Client: The target is an ArdC family protein from Enterobacteriaceae. What is its site like?

Target sequence: GSVEKYASSPFPVNAATGGHYNGVNIMLLWLAAEEKGYRSNRWLTYKQAQAVGGQVRKGESSSLGVIFKPFEKQAEDKSGSKLFDADGKPVMESRVMAKSLYLFNVEQCDSLPESVVGVTAVPLSQEDVDTVSTPVFN

Starting minibinder, 93 residues: LEEEIREFLKLLKRILRRLVRYLKRREDGDEDEEKEDLREILKELKKAIRKAKRRLKENPDIPPDYREAYRFFIRQFQEFYSELEALLEMAED

Structure prediction before any mutation:
Amino acid sequence: GSVEKYASSPFPVNAATGGHYNGVNIMLLWLAAEEKGYRSNRWLTYKQAQAVGGQVRKGESSSLGVIFKPFEKQAEDKSGSKLFDADGKPVMESRVMAKSLYLFNVEQCDSLPESVVGVTAVPLSQEDVDTVSTPVFN
Amino acid sequence: LEEEIREFLKLLKRILRRLVRYLKRREDGDEDEEKEDLREILKELKKAIRKAKRRLKENPDIPPDYREAYRFFIRQFQEFYSELEALLEMAED
């Protein structure tokens, strides 16, 4: 798409799942790749690199992403007392937390399978919208 | 006009670097600086969103590709702004 021509690389993808990153993480990973000189658009967590049979090289530093996770917290009245509904159950309200995501470009890893490293990044943006991660053809 | 998109992306990169600093400080548990960083990020995000919206309004003949790029970035940062605003409100409790 037209947004991609203003980036230094194709849209970032998770090399283990094939899914693409969303939201501000697209821009965070573009920034990291530009600053560090990575050419690949494929990224992994430390554990994902290990799970596919590789490893992050000693001394390599992660690039930072963010996950905004919804969570529920019991509502409180103005005095700080916890609220309960008519049935005596806690009244819950949805809140959001920011959680750090530590990502490594495949160029920082050794012993990755060729399928994980990839030669040409092909966005999996045809993902089933929000979820992606299902690599099966059935 | 393409140069304007690149300048906008430079502004966004600056804001993103502040986000990275905020995330690192959050890991260190520095609560007072965490609040200050959130307020700065919110301020810069609001300015960036407003600037992008103004450029769309002032340039009705903007090519569709550039218009799409502005709309994409505006949408991403509006959502981000809302999430950060919720975090700041929680920290004030």
């Amino acid at each position: 798409g037209s947004v991609e021509k203003y980036a230094s690389s194709p849209f970032p993808v998770n090399a283990a799942t094939g899914g693409h990153y969303n939201g501000v993480n697209i821009m965070l990973l573009w920034l990291a790749a530009e600053e560090k000189g990575y050419r690949s658009n494929r990224w992994l967590t430390y554990k994902q690199a290990q799970a596919v049979g590789g490893q992050v090289r000693k001394g390599e530093s992660s690039s930072l992403g963010v996950i905004f996770k919804p969570f529920e917290k019991q509502a409180e009245d103005k005095s700080g007392s916890k609220l309960f509904d008519a049935d005596g159950k806690p009244v819950m309200e949805s809140r959001v937390m920011a959680k750090s995501l530590y990502l490594f470009n495949v160029e920082q890893c050794d012993s990755l399978p060729e399928s994980v490293v990839g030669v040409t990044a092909v966005p999996l943006s045809q993902e089933d919208v929000d979820t992606v991660s299902t690599p099966v053809f059935n | 006009l393409e140069e304007e998109i690149r300048e906008f992306l430079k502004l966004l990169k600056r804001i993103l670097r502040r986000l990275v600093r905020y995330l690192k400080r959050r890991e260190d548990g520095d609560e007072d600086e965490e609040k200050e960083d959130l307020r700065e990020i919110l301020k810069e995000l609001k300015k960036a969103i407003r600037k992008a919206k103004r450029r769309l309004k002032e340039n009705p003949d903007i090519p569709p590709d550039y218009r799409e790029a502005y709309r994409f970035f505006i949408r991403q940062f509006q959502e981000f702004y809302s999430e950060l605003e919720a975090l700041l409100e929680m920290a004030e409790d």

Consultant: The site spans helices and strands, with hydrophobic side chains alongside polar and charged ones. The binder's first and third helices lie against it. Every structure and binding outcome here is computed rather than measured.

Client: Does K13R+L19F+F80V leave binding unchanged?

Consultant: No, predicted binding goes up, making this variant the baseline. Arg13 keeps lysine's salt bridge to target Glu34 and adds a hydrogen bond to target Tyr6's backbone. The larger Phe19 reaches beyond target Leu28 to Val24 and Val66, while Val80 keeps target Val24 but loses Phe68. No single swap can take the credit.

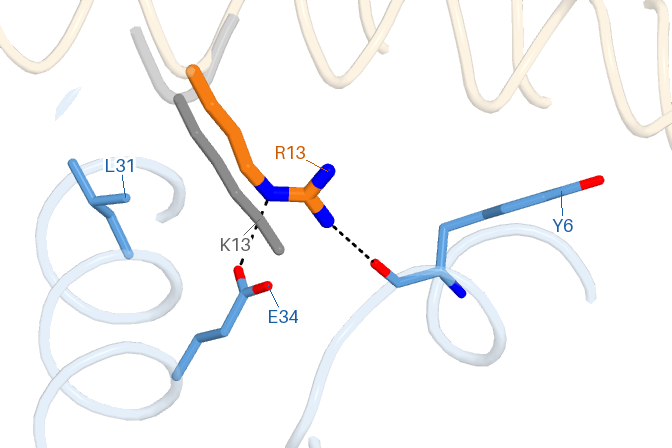
K13R beside target Tyr6, Leu31 and Glu34, with the old side chain gray, the new orange and target residues blue. In every panel, a dashed line is a polar contact in that particular model; the discussion ignores those that don't recur across predictions.

Client: Is L9Y+E27S+L87G likely to make the binder stickier?

Consultant: No, likely far less sticky, with no reliable placement. In the baseline, Leu9 meets target Tyr6, Glu27 hydrogen-bonds to target Ser100 and Tyr102, and Leu87 covers target Phe68 and Val96 through Ala98. Shortening two of these side chains may release the strands.

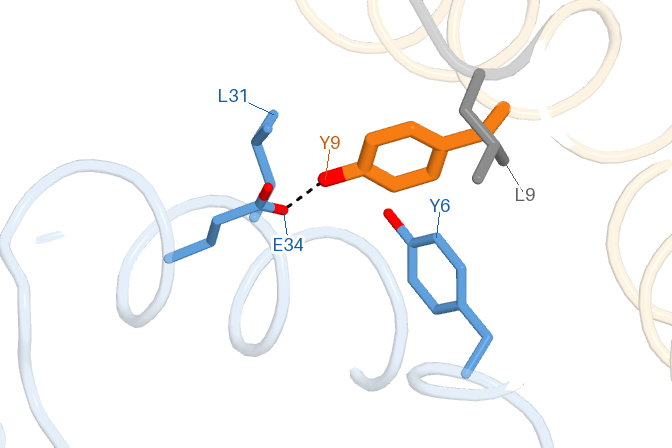
L9Y beside target Tyr6, Leu31 and Glu34.

Client: Would you call I5V+Q76L+F77N a stronger or weaker binder?

Consultant: Stronger, as modelled, so it becomes the baseline. Gln76 only grazes target Gly23 and Ile26, whereas Leu76 settles against both and Met27, plausibly suiting this nonpolar patch. The binder repositions, with Val5 losing target Tyr6 and Asn77 only brushing target Met27.

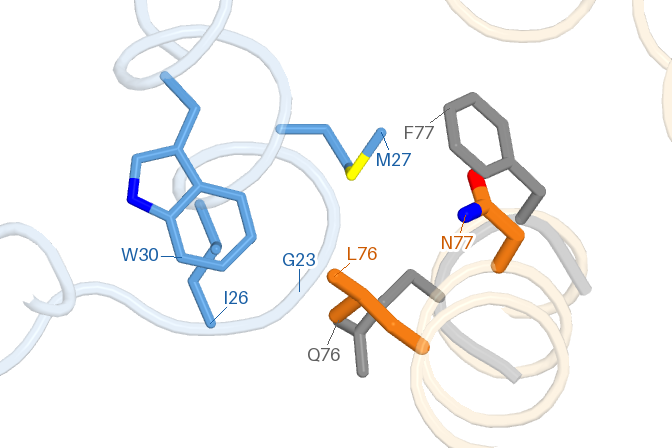
Q76L+F77N beside target Gly23, Ile26, Met27 and Trp30.

Client: Is the E79G+A86L variant a stronger binder?

Consultant: No, it is predicted to be much weaker. Gly79 gives up target Gly23, and Leu86 loses alanine's faint touch on target Val96. The binder moves, drawing Leu87 off target Val96 and Met97. Glycine may also loosen the third helix.

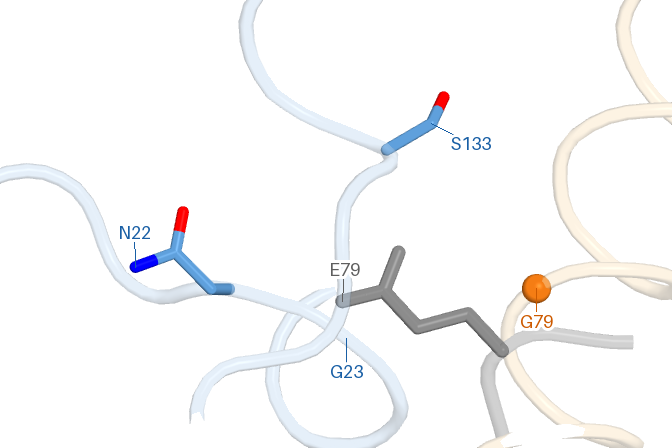
E79G beside target Asn22, Gly23 and Ser133.

Client: Explain what F72L+V80S does to binding.

Consultant: It severely impairs predicted binding, leaving no dependable arrangement. The baseline's Phe72 rests against target Phe11 and Trp30, and its Val80 against target Val24. Removing an aromatic ring and introducing a polar serine probably undermines these hydrophobic contacts.

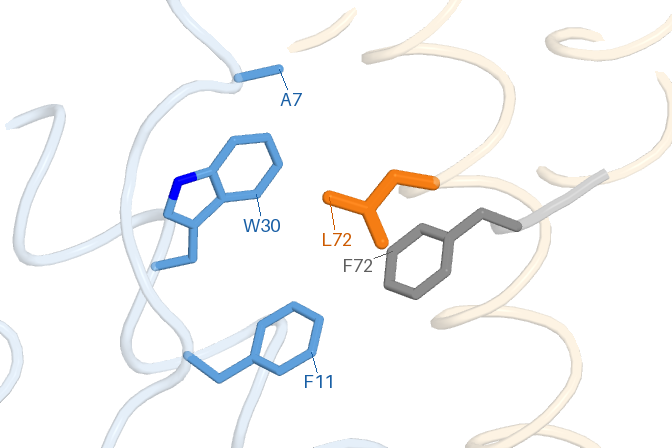
F72L beside target Ala7, Phe11 and Trp30.

Client: Evaluate the effect of E2D+L9V on affinity.

Consultant: Predicted affinity increases, and this becomes the baseline. Glu2 merely skims target Ser2, while the shorter Asp2 lies against target Tyr6 and hydrogen-bonds to it. Val9 largely withdraws from that tyrosine, but binder Arg6 now meets it and binder Arg13 recovers its bond to the backbone. Together, the swaps may accommodate the ring better.

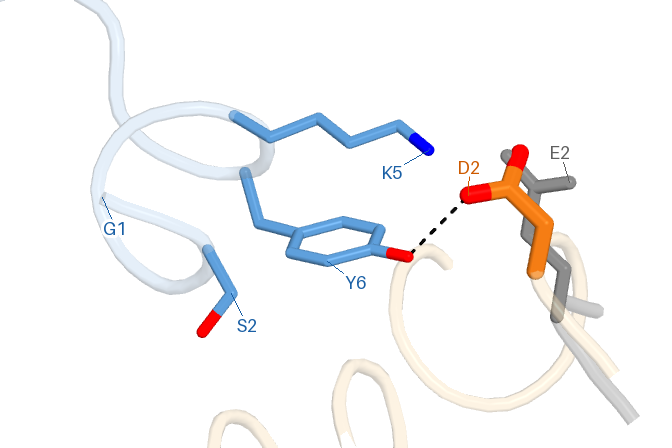
E2D beside target Ser2, Lys5 and Tyr6.

Client: Does F72W+L87V+M90S leave binding unchanged?

Consultant: No, computed binding goes down. Trp72 trades target Val3 for Tyr6 and Ala7, and the smaller Val87 loses target Val96 and Met97. Ser90 gains a hydrogen bond to target Val96's backbone, but the binder shifts and Asp2's bond to target Tyr6 breaks.

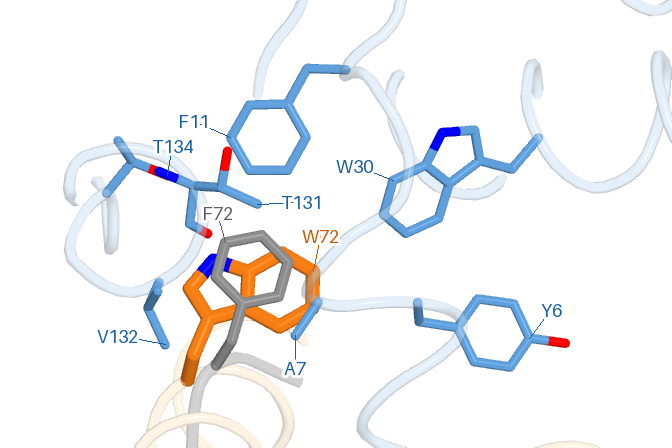
F72W beside target Tyr6, Ala7, Phe11 and Trp30.

Client: Is R6E+K43R likely to make the binder stickier?

Consultant: No, likely less sticky. Glu6 loses arginine's contact with target Tyr6, and the hydrogen bonds from binder Asp2 and Arg13 to that residue disappear. Binder position 43, on the second helix, has no lasting contact either way, so the charge reversal seems the likelier cause.

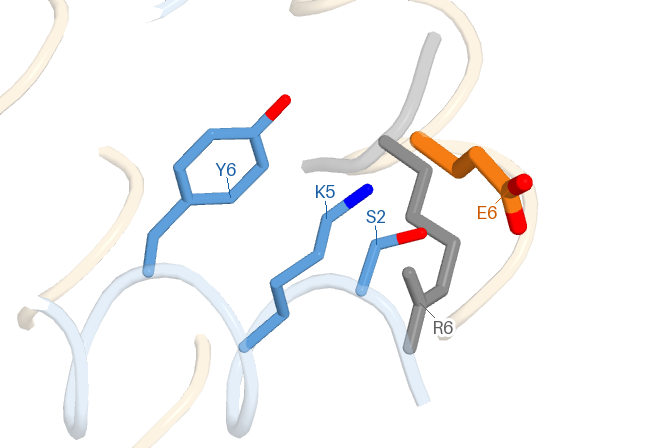
R6E beside target Ser2, Lys5 and Tyr6.

Client: Would L16M+Y66E+E68R give a stronger or weaker binder?

Consultant: Weaker, by prediction. Met16 extends from target Met27 to Leu28 and Leu31, but Glu66 abandons target Tyr6 and Arg68 forfeits the hydrogen bond to target Ser2. Those losses may outweigh the extra hydrophobic contact.

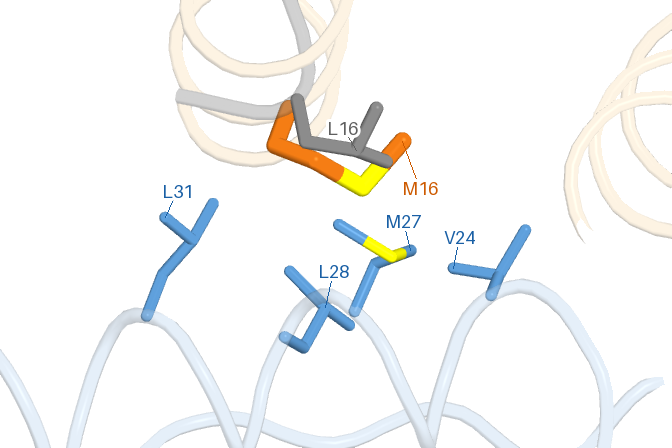
L16M beside target Met27, Leu28 and Leu31.

Client: Is the D2E+E27A variant a stronger binder?

Consultant: No, it is expected to be far weaker. Glu2 keeps the charge but lets go of target Tyr6, and alanine cannot make Glu27's hydrogen bonds to target Ser100 and Tyr102. The first helix apparently loses an anchor at each end.

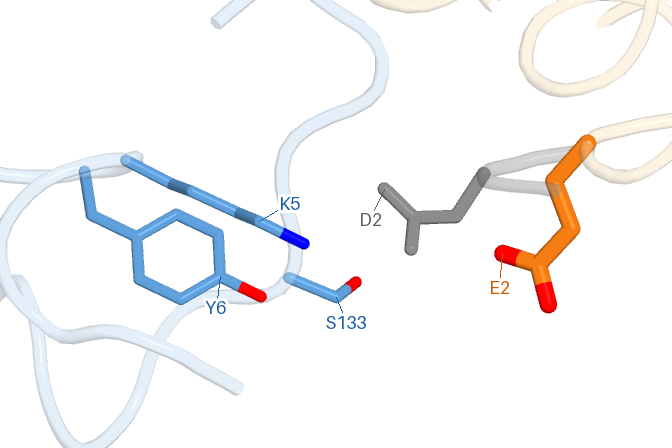
D2E beside target Lys5, Tyr6 and Ser133.

Client: Explain what R6E+K43R+M90S does to binding.

Consultant: It impairs modelled binding. Where Met90 just brushes target Glu93, Ser90 meets target Arg95 and bonds to the Val96 backbone. That does not rescue R6E+K43R: Glu6 and Val5 again leave target Tyr6, and Asp2 loses its hydrogen bond.

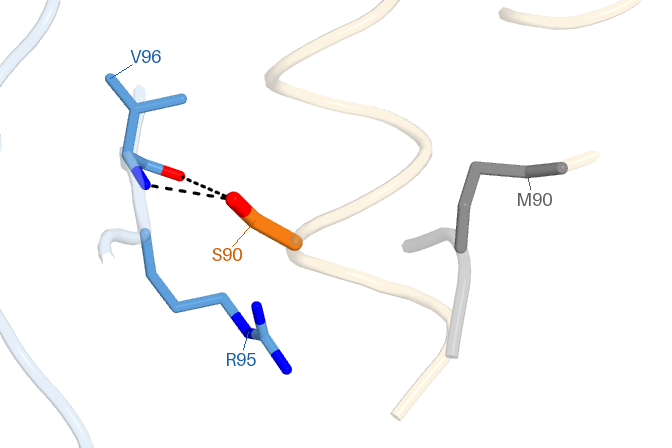
M90S beside target Arg95 and Val96, with the old binder laid onto the new pose.

Client: Evaluate the effect of R6E+F72W on affinity.

Consultant: Computed affinity decreases. Glu6 detaches from target Tyr6, while Trp72 keeps target Phe11 but exchanges Val3 and Trp30 for Phe137. The binder shifts, and its Leu12 leaves target Met27. The bulkier ring may fit less well, though its effect is not isolated.

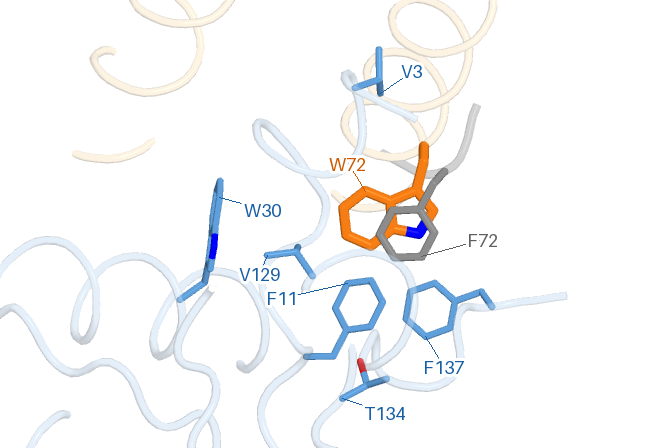
F72W beside target Val3, Phe11, Trp30 and Phe137.

Client: Does Y66E+F72W leave binding unchanged?

Consultant: No, predicted binding falls sharply. Glu66 replaces an aromatic contact on target Tyr6 with a negative charge near target Glu4, which probably repels it. Trp72 gains target Ala7 but again loses Val3, and binder Val5 and Arg6 slip off target Tyr6.

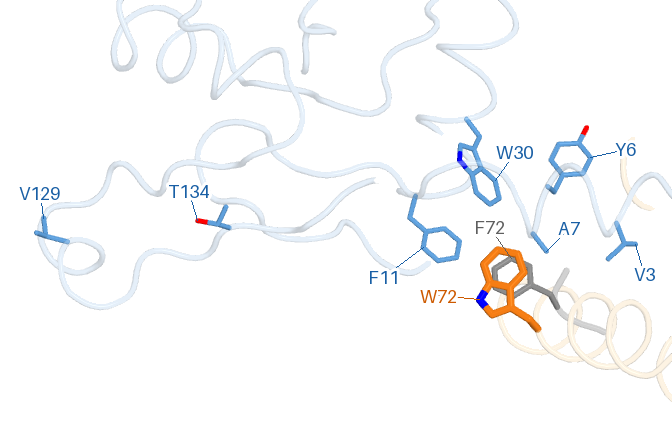
F72W beside target Val3, Tyr6, Ala7, Phe11 and Trp30.

Client: Is D65F+L84E+E89D likely to make the binder stickier?

Consultant: No, likely much less sticky, and its placement is uncertain. In the baseline, Leu84 sits against target Val24, while Asp65 only skims target Ser2 and Glu89 has no stable partner. A charge facing that nonpolar valine is a plausible cause.

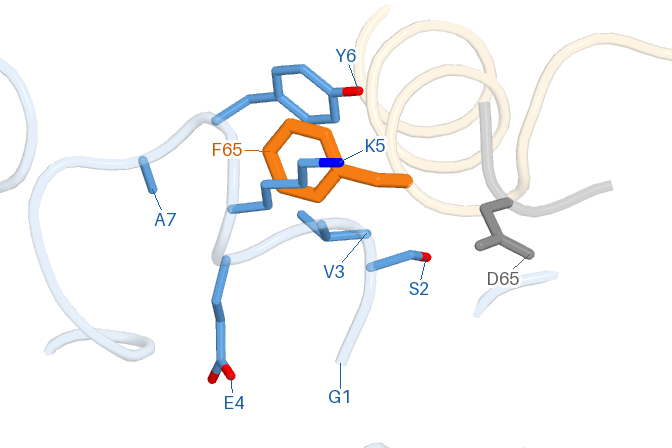
D65F near target Ser2, Glu4 and Lys5, with the variant laid onto the earlier design's pose.

Client: Would you call D2E+R17Y+E68I stronger or weaker?

Consultant: Weaker, as computed. Tyr17 retains target Leu31 but turns the salt bridge with target Glu35 into a hydrogen bond. Glu2 loses target Tyr6, and Ile68 touches target Gln126 instead of bonding to Ser2. Each swap thus alters a polar link that may matter.

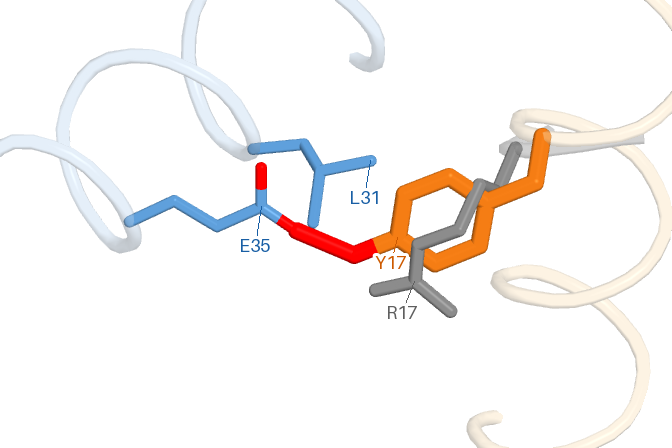
R17Y beside target Leu31 and Glu35.

Client: Is the D2S+E27R+D65G variant a stronger binder?

Consultant: No, it is predicted to be weaker. None of the new residues holds a lasting contact, so Asp2's bond to target Tyr6, Glu27's bonds to target Ser100 and Tyr102, and Asp65's light touch on target Ser2 all vanish. Arginine probably cannot replace glutamate as a hydrogen-bond acceptor.

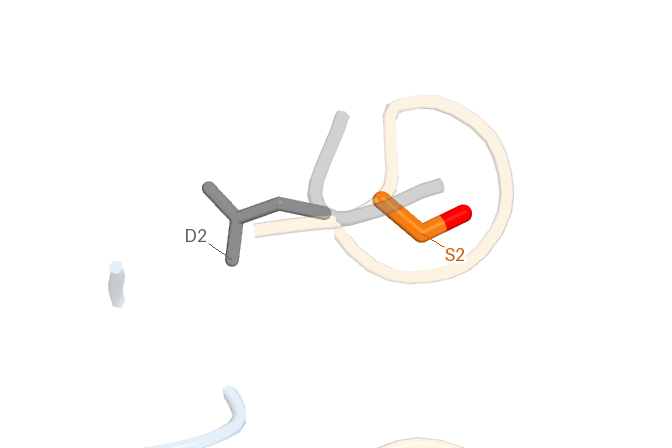
D2S, with the old binder laid onto the new pose and no target residue close enough to draw.

Client: Explain what D65L+E92D does to binding.

Consultant: It greatly impairs predicted binding. Leu65 loses only a glancing contact with target Ser2, and binder position 92 has no steady partner either way. Elsewhere, Asp2's bond to target Tyr6 breaks, and binder Val5 and Arg6 leave that ring. The swapped residues' own contacts do not explain so large a drop.

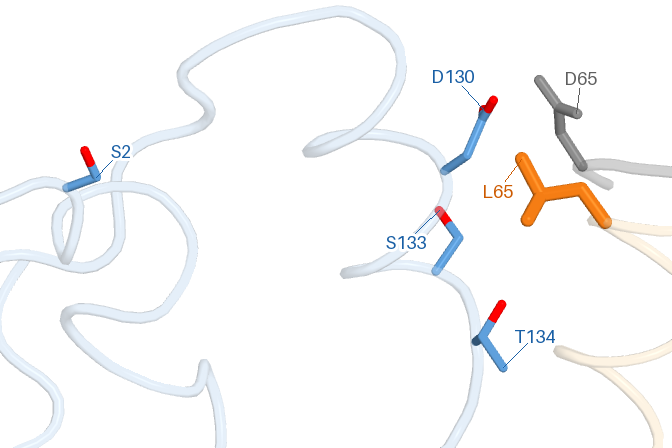
D65L beside target Ser2, Asp130, Ser133 and Thr134.

Client: Which design comes out best overall?

Consultant: The one carrying K13R+L19F+F80V, I5V+Q76L+F77N and E2D+L9V. It is predicted to bind far better than the start, with a confidently modelled interface.

Final sequence: LDEEVREFVKLLRRILRRFVRYLKRREDGDEDEEKEDLREILKELKKAIRKAKRRLKENPDIPPDYREAYRFFIRLNQEVYSELEALLEMAED

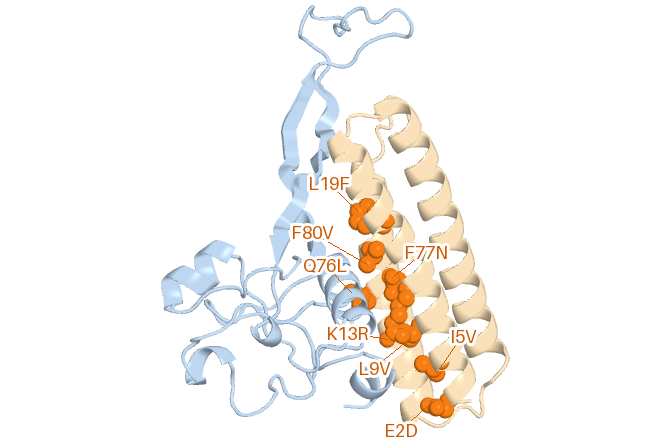
The whole final complex, target pale blue and binder pale orange, with side chains that differ from the start as orange spheres.

Client: What does this target want from a binder?

Consultant: The predictions favor surrounding target Tyr6, with hydrogen bonds from binder Asp2 and Arg13 and close contact from binder Val5, Arg6 and Tyr66. Across the target's hydrophobic helical surface, they favor aromatic Phe19, Phe72 and Phe73 on the binder, alongside aliphatic Leu16, Leu76, Val80 and Leu84. Binder Leu23 and Leu87 cover the strands.

They also favor matched polar partners: positive Arg13 and Arg17 for target Glu34 and Glu35, an acceptor such as Glu27 for target Ser100 and Tyr102, and Glu68 for target Ser2.

Because the swaps come in groups, individual preferences remain inferences. Still, the predictions argue against acids at binder positions 6, 66 and 84, glycine at 79 or 87, and replacing the binder's Asp2, Glu27, Asp65 or Phe72. Above all, they disfavor gaining contacts elsewhere at the cost of the hydrogen bonds around target Tyr6.